The target was a cupin from Bacillaceae.

Target sequence: MTKVTKNNVLDANYVNSDSLPWIPTGMGSMEMKVCKVNPITGQFVVLVRYPADGSPVPSHRHHGTVIVYTVSGKWGYKEDNWISGPGDVVYEPACSTHTPINYPEFGEVVTFVIIDGALEILDEQGQTLYILNAEAAINMYQQYCQTTGTVPVDVTQF

Starting binder, a 64-residue minibinder: NDDDDEDMEGLTPNEKALRRLRRVFAKSLESMGDKSPEELAAIAKFFDSMIASQAERLERAAAQ

The two are predicted to dock like this:
Amino acid sequence: MTKVTKNNVLDANYVNSDSLPWIPTGMGSMEMKVCKVNPITGQFVVLVRYPADGSPVPSHRHHGTVIVYTVSGKWGYKEDNWISGPGDVVYEPACSTHTPINYPEFGEVVTFVIIDGALEILDEQGQTLYILNAEAAINMYQQYCQTTGTVPVDVTQF
Amino acid sequence: NDDDDEDMEGLTPNEKALRRLRRVFAKSLESMGDKSPEELAAIAKFFDSMIASQAERLERAAAQ
């Protein structure tokens, strides 16, 4: 059968990430690519990149689980003693605060990130600047596409 | 801390958050030294739209 009709939420959903824009997050020079958003669970899936130039990145607190796979470069958290490099997996349980560190000698950081729930972006005083959740990710993607004259795809389709 | 902030006295938590968000976005734009002037202008416009959208979200949430 060659009928290609998506009638079922159980069907696999393919994303060509090369067709998606890198969106500035406002967290230093960090950019994200919104690959998929599940509006039912609030999970969202992004690629993240930033130059490893030593620039500080704002702290964040997350309210759900975050899973990070490192594609390139090395990074860590000020609050931890490990460094994550290519092929490494970091599992971040809920309710912790993280301050990203980068390591310029290893080049640009690229990570694949699965986020359950929300990230709370913090200022230098630890106060909330904004909430990055599934709704915010959709809105940022759509607004960026509008600003750049690009027609958005439906990143919520499952 | 640079204390060139406008007077924060009497502002609601949401108003304080929006002013700080604008500052953080301005600093983020400064950190993008490898972007072309055209790209920086587009990013600045995007950040302005995100601040406006966030303000609207916060206003709507407070009305519920």

All structures and binding outcomes here were predicted from computed models, not measured.

## Mutant 1: L21F + S28N + F47Y

In the starting binder, the first parent, L21 packed on target L129, S28 lay against target G26 and G28, hydrogen-bonding to the G28 backbone, and F47 covered target P24 and G26. With these mutations in place, the binder was predicted to fall far short of the parent.

F21 shifted to target Y130, N28 kept the hydrogen bond but lost the G28 packing, and Y47 preserved the old contacts. Extra bulk at 21 or 28 may have fitted poorly.

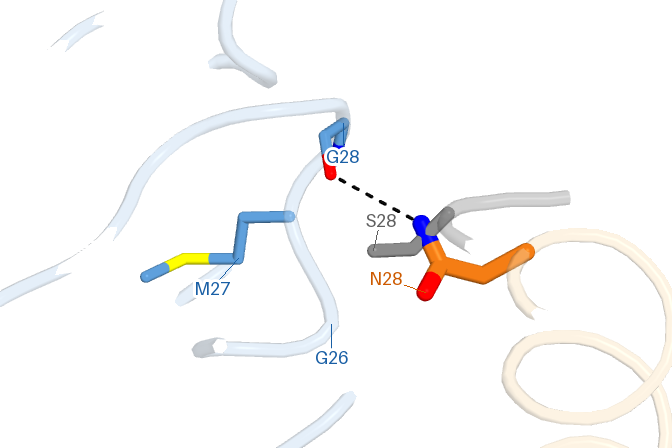
S28N beside target G26, M27 and G28, with the old side chain gray, the new one orange and the target blue. Throughout, dashed lines are the polar contacts of just the one model drawn; the text follows the consensus of the predictions, so the two can differ.

## Mutant 2: I43L + F47P

Binder I43 and F47, in helix 2, both rested on target P24, with F47 also reaching G26. The pair of mutations was predicted to be highly detrimental to binding.

No reliable bound arrangement emerged. Proline lacks the amide hydrogen a helix needs, so P47 probably distorted helix 2 while removing an aromatic contact.

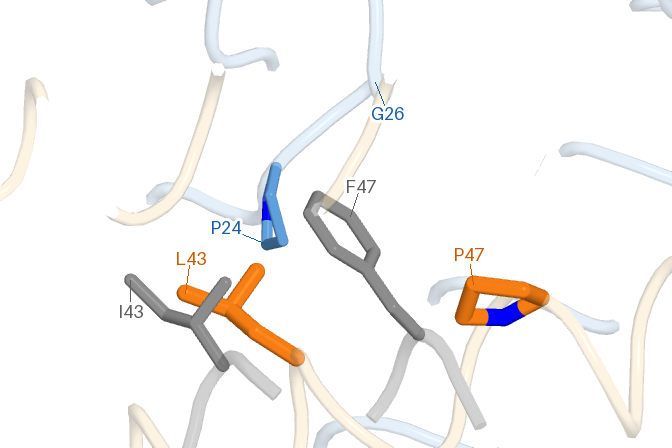
I43L + F47P near target P24 and G26.

## Mutant 3: R20K + F46I

Binder R20 formed a salt bridge with target D123, and F46 nestled among target I23, P24, M140, Q143, Y144 and T147. This mutant's predicted binding underperformed the parent's.

K20 kept the bridge and added contacts with target Q125 and L129, but I46 no longer reached I23 or T147. The smaller side chain likely underfilled this largely nonpolar pocket.

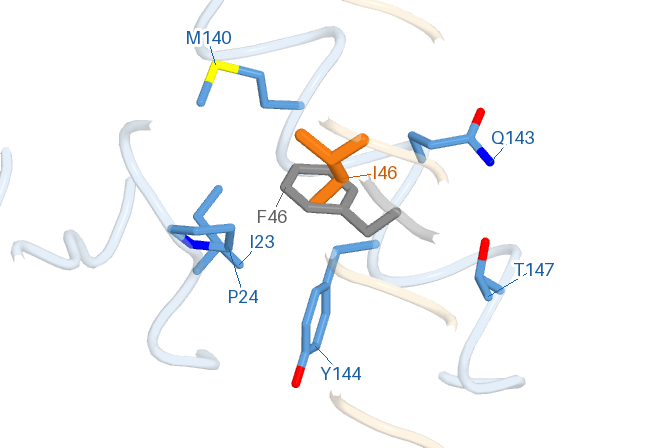
F46I among target I23, P24, M140, Q143, Y144 and T147.

## Mutant 4: A17Q + Q54V

Binder A17 had no lasting target contact, and Q54 only grazed target Y130 and I131. The mutant was predicted to bind more avidly than the parent, and both mutations were carried forward.

Q17 packed on target T128 and L129 and hydrogen-bonded to the L129 backbone, while binder R20 gained hydrogen bonds to target Q127 and the T128 backbone. V54 stayed marginal. Glutamine's reach to the edge of a target strand was the likelier benefit, although it was not tested alone.

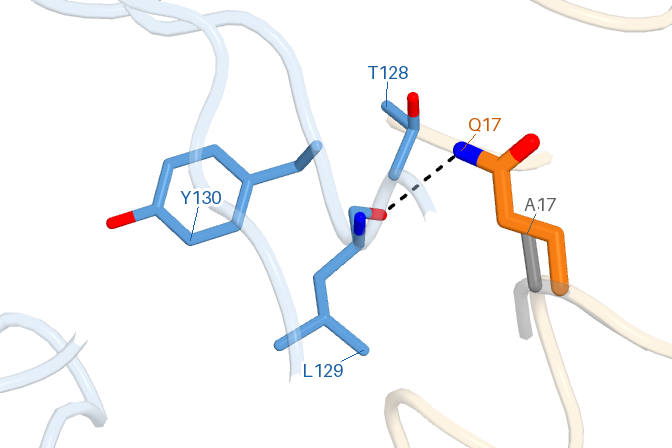
A17Q beside target T128, L129 and Y130.

## Mutant 5: L21T + M50K

In the new parent, L21 leaned on target L129, and M50 on target Y130 and M140. The takeaway for this pair was that predicted binding deteriorated.

T21 hydrogen-bonded to the L129 backbone and packed on Y130. K50 kept methionine's partners and hydrogen-bonded to target Y130 and the T25 backbone. Polar groups give up water on binding, and the new bonds may not have repaid that cost, especially for a charge among nonpolar neighbors.

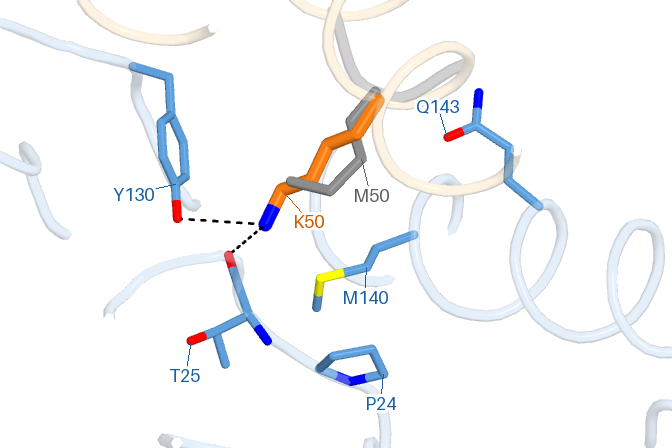
M50K near target T25, Y130 and M140.

## Mutant 6: Q17A + R20Y + L21M

Binder Q17 held target T128 and L129, R20 engaged target D123, Q127 and T128, and L21 touched target L129. In the model, these mutations appeared severely detrimental to binding.

The mutant could not be placed with confidence. Since the starting binder had docked with alanine at 17, losing the R20 salt bridge was a stronger suspect, with L21M also possible.

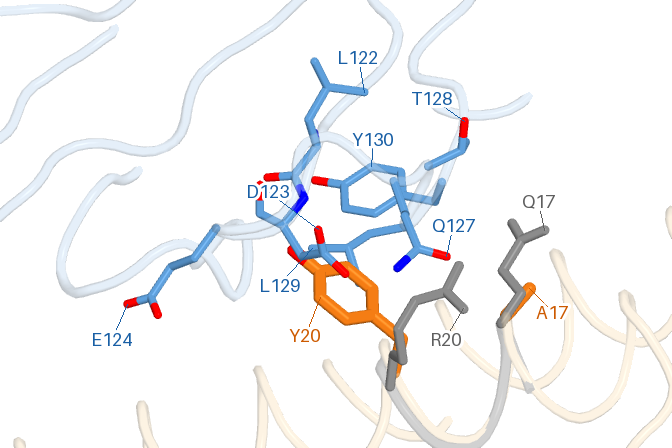
R20Y + Q17A laid onto the parent's pose, near target D123, Q127, T128 and L129.

## Mutant 7: S31Q + F46W + S53H

Binder S31 brushed target G28 and S29, F46 occupied the pocket between target P24 and the M140 helix, and S53 hydrogen-bonded to target Q143. With these mutations, the binder was predicted to roughly match the parent, which was retained.

W46 kept most pocket contacts and hydrogen-bonded to the P24 backbone, H53 still bonded to Q143, and Q31 remained peripheral. The pocket apparently had room for a larger aromatic ring.

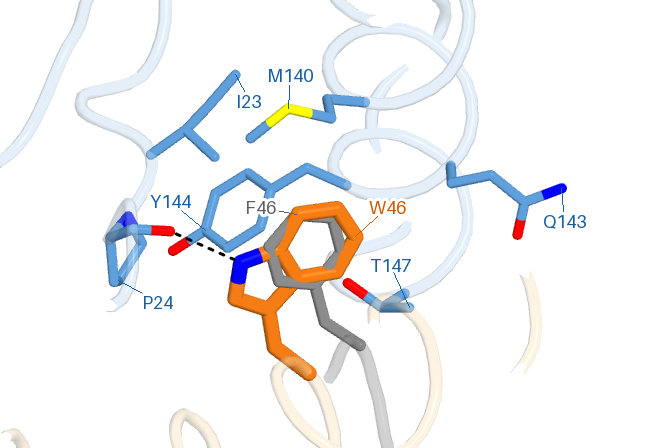
F46W among target I23, P24, M140, Q143, Y144 and T147.

## Mutant 8: S31R + A42S + F46I

Binder S31 skimmed target G28 and S29, A42 skimmed target T147, and F46 filled its pocket. Applied to the parent, these mutations were predicted to be strongly detrimental.

R31 reached target P56 and S42 stayed marginal, but I46 packed only on target P24 and Y144. Binder S53 and R60 also lost their links to target Q143 and E135. An underfilled pocket may have loosened helix 2 along its length.

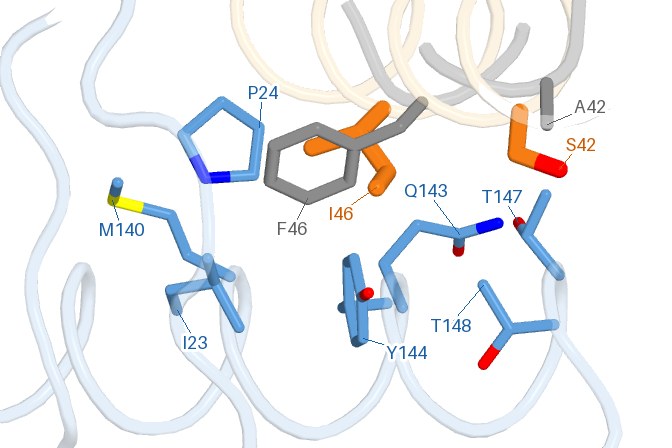
F46I + A42S near target P24, Y144 and T147.

## Mutant 9: Q17S + R20K + S28P

Binder Q17 and R20 gripped the target between D123 and L129, while S28 touched target G26 and bonded to the G28 backbone. The mutant's computed binding fell far below the parent's.

Its placement was too uncertain to assign contacts. Lysine at 20 had kept the salt bridge in mutant 3, so suspicion fell more on proline disrupting helix 1, or on serine's short reach at 17.

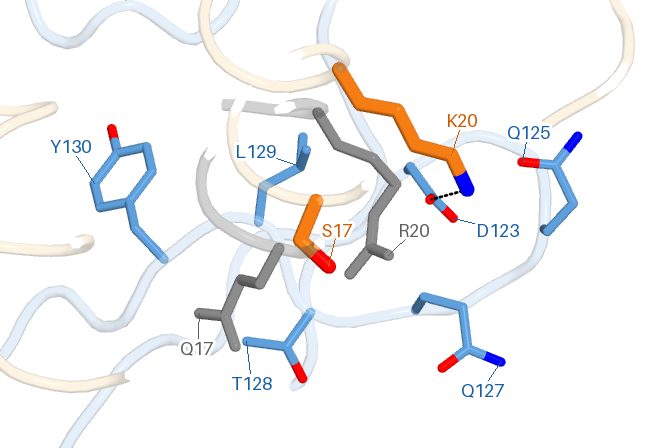
R20K + Q17S near target D123, Q127, T128 and L129.

## Mutant 10: F46L + S49R

Binder F46 spanned the pocket from target I23 to T147, and S49 packed against and hydrogen-bonded to target Q143. The mutant was expected to bind much less avidly than the parent.

L46 missed I23 and T147, R49 lost the hydrogen bond, and the links from binder S53 and R60 vanished again. Leucine, like isoleucine, seemed a poor substitute for a broad ring, though R49 may have shared the blame.

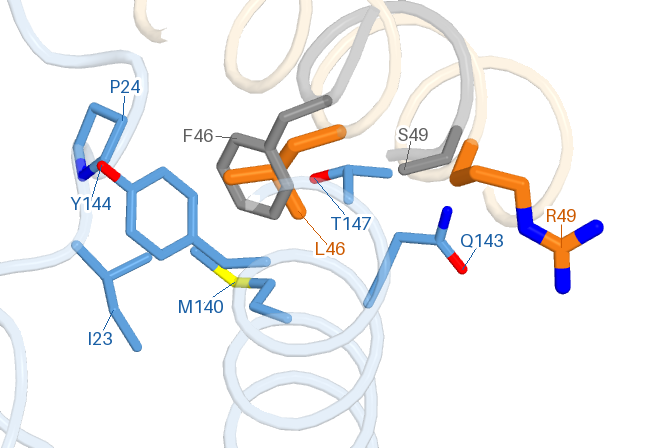
F46L + S49R near target I23, P24, Q143 and T147.

## Mutant 11: F25R + S28D + F47E

Binder F25, S28 and F47 surrounded target G26, with F25 also touching target Y130, S28 target G28 and F47 target P24. Here the takeaway was a steep drop in predicted binding.

The model found no dependable complex. Glycine leaves the backbone exposed for close packing, and crowding charges against this uncharged loop was probably costly.

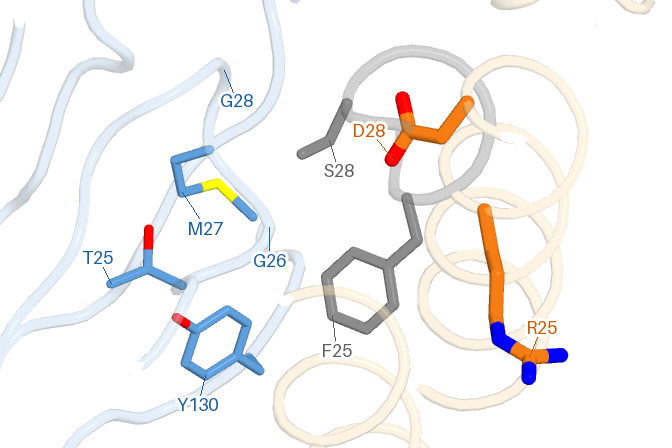
F25R + S28D laid onto the parent's pose, near target G26, G28 and Y130.

## Mutant 12: L21V + A42S

Binder L21 sat on target L129, and A42 lay at the fringe of target T147. These mutations appeared inconsequential for predicted binding and were not kept.

V21 still packed on L129, and S42 was as marginal as alanine. A smaller aliphatic side chain seemed sufficient at 21. The tolerance of A42S also pointed to the other mutations in mutant 8.

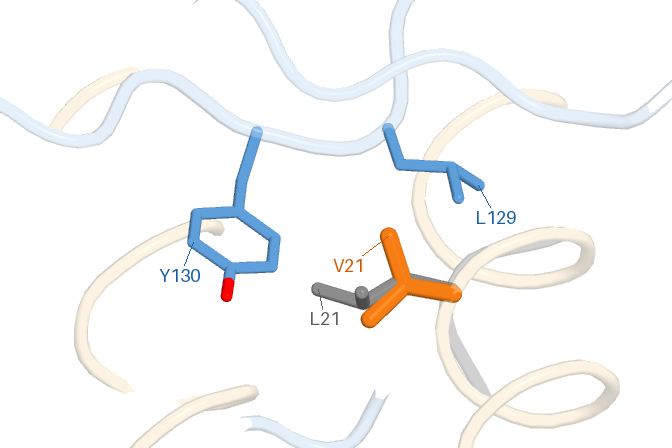
L21V beside target L129 and Y130.

## Mutant 13: S28T + F46L + F47L

Binder S28 met target G26 and G28, F46 filled the pocket, and F47 lay over target P24 and G26. So mutated, the binder was predicted to underperform the parent by a wide margin.

T28 kept only its backbone hydrogen bond, L46 lost target I23, Y144 and T147, and L47 hardly reached P24. Binder S53 and R60 again let go. Leucines probably could not replace the flat surfaces of the two rings.

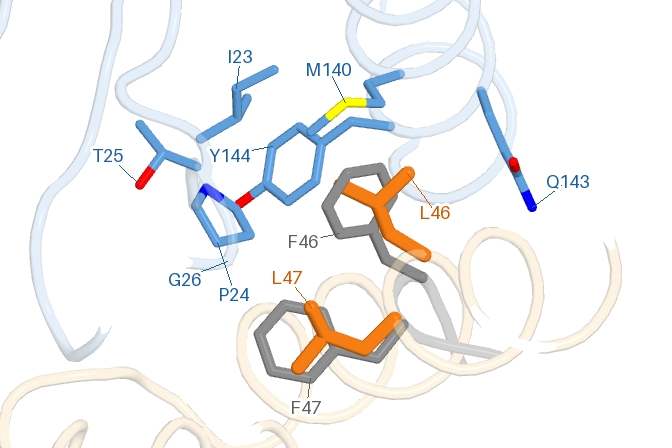
F46L + F47L near target I23, P24, G26 and Y144.

## Mutant 14: L21E + S28A + I43L

Binder L21 contacted target L129, S28 bonded to the target G28 backbone, and I43 packed on target P24. The combination was predicted to be very damaging to binding.

No trustworthy pose resulted. Glutamate would put a charge against leucine, and alanine has no hydroxyl for hydrogen bonding. I43L had appeared in another undocked mutant, so it could not be cleared either.

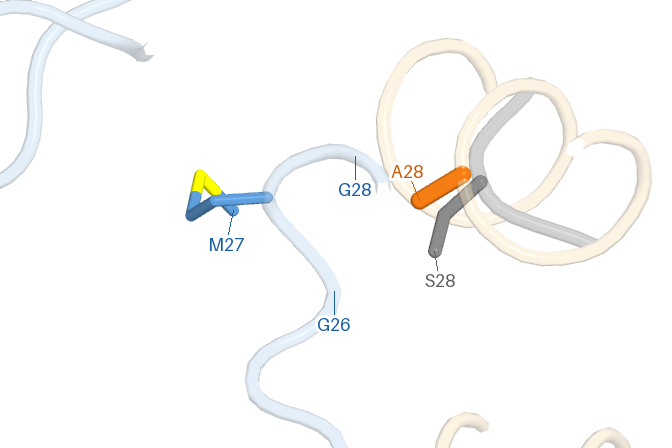
S28A laid onto the parent's pose, beside target G26, M27 and G28.

## Mutant 15: M8E + A42L + R57S

Binder M8, in a loop, made no stable target contact, A42 grazed target T147, and R57 loosely approached target I131, E135, A136 and N139. The mutant's predicted binding paralleled the parent's, and the parent stayed.

L42 packed on T147, while E8 and S57 had no persistent partners. These positions probably contributed little, unless a small gain and loss canceled.

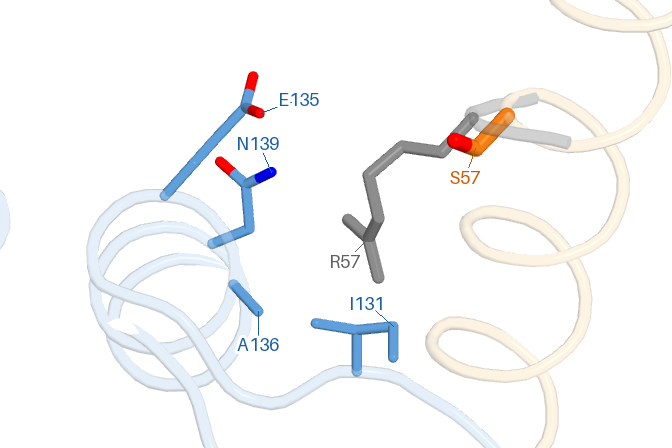
R57S near target I131, E135, A136 and N139.

## Mutant 16: S31A + A42L + V54Q

Binder S31, A42 and V54 made only glancing contacts, respectively with target G28 and S29, T147, and L129 and Y130. The mutant was expected to bind about as well as the parent and was set aside.

A31 packed on G28, while L42 and Q54 stayed marginal. That glutamine could return at 54 supported Q17 as the main source of mutant 4's gain.

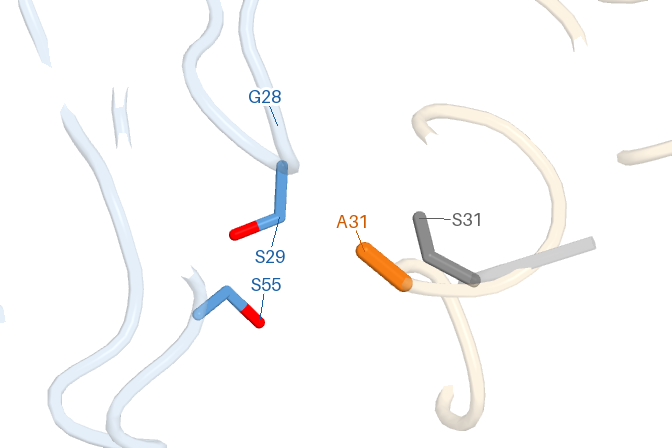
S31A near target G28, S29 and S55.

## Mutant 17: F25Q + S31A

Binder F25 packed on target G26 and Y130, and S31 lightly touched target G28 and S29. The takeaway was that predicted binding held steady, leaving the parent unchanged.

Q25 only brushed G26, A31 made no lasting contact, and binder F46 and F47 slipped off target P24. The contacts did not explain why these losses cost so little, but the ring at 25 seemed dispensable.

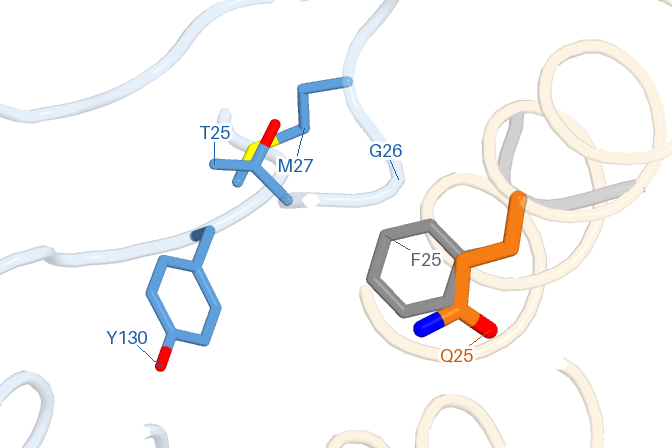
F25Q near target T25, G26, M27 and Y130.

## Mutant 18: K35R + A42L + F47Y

Binder K35, in the loop between the helices, formed a salt bridge with target E31, A42 grazed target T147, and F47 covered target P24 and G26. These mutations appeared beneficial to predicted binding, and all were carried forward.

R35 kept the bridge, and L42 packed on T147 as binder F46 left it. Y47 retained the ring contacts and added a hydrogen bond to the G26 backbone. That bond was a plausible benefit, but it was absent in mutant 1, which also carried Y47, and no mutation here was isolated.

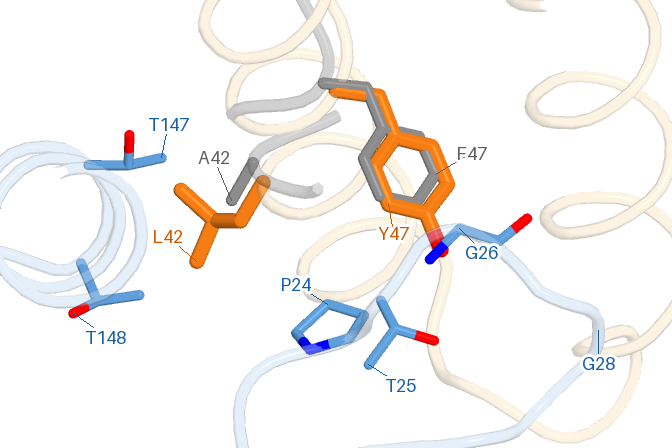
F47Y + A42L near target P24, G26 and T147.

## Mutant 19: L21Y + S28E

In this parent, L21 still packed on target L129, and S28 fitted against target G26 and G28, bonding to the G28 backbone. With both mutations in place, the binder was predicted to bind far more weakly than the parent.

The model could not settle on a pose. Both side chains grew at close contacts, and glutamate brought a charge to the glycine-rich loop, so either could have dislodged helix 1.

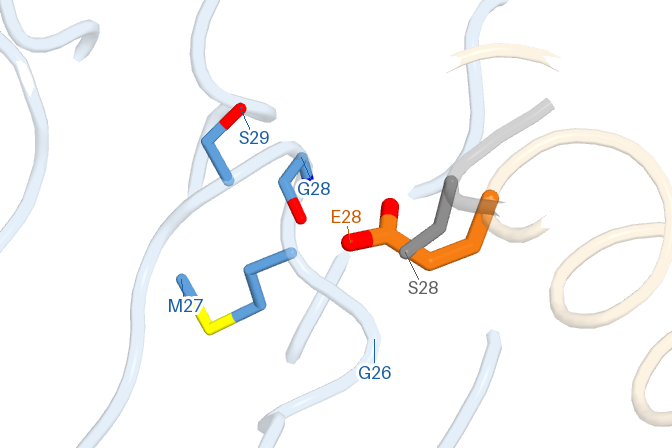
S28E beside target G26, M27, G28 and S29.

## What the target wanted

The best design was mutant 18, which differed from the start by A17Q + K35R + A42L + F47Y + Q54V. It was predicted to bind better than the start, through a confidently modeled interface.

Final sequence: NDDDDEDMEGLTPNEKQLRRLRRVFAKSLESMGDRSPEELALIAKFYDSMIASVAERLERAAAQ

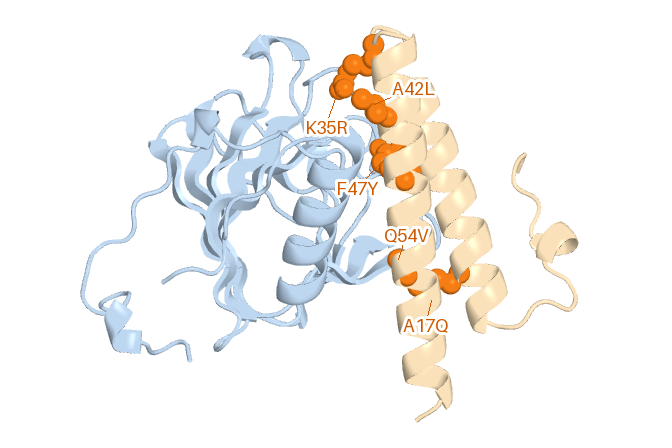
The whole final complex, with the target pale blue, the binder pale orange and the side chains that differ from the start as orange spheres.

On binder helix 2, the predictions favored phenylalanine or tryptophan at 46, in the pocket lined by target I23, P24, M140, Q143 and Y144. They also favored an aromatic ring at 47, with tyrosine able to bond to the target G26 backbone. Nonpolar I43 and M50 flanked these rings, while S49 and S53 bonded to target Q143, and R60 paired with target E135.

On helix 1, they favored glutamine at 17 for the target L129 backbone, a positive charge at 20 for target D123, leucine or valine at 21, and serine at 28 against the glycine-rich loop. A positive residue at binder 35 paired with target E31. Binder positions 8, 25, 31, 42, 54 and 57 accepted at least some change.

Because mutations always came in groups, the warnings were inferences. The predictions disfavored aliphatic residues at binder 46, loss of the ring at 47, replacement of S28, aromatic or polar residues at 21, charges against the target's nonpolar patches, and proline within either helix.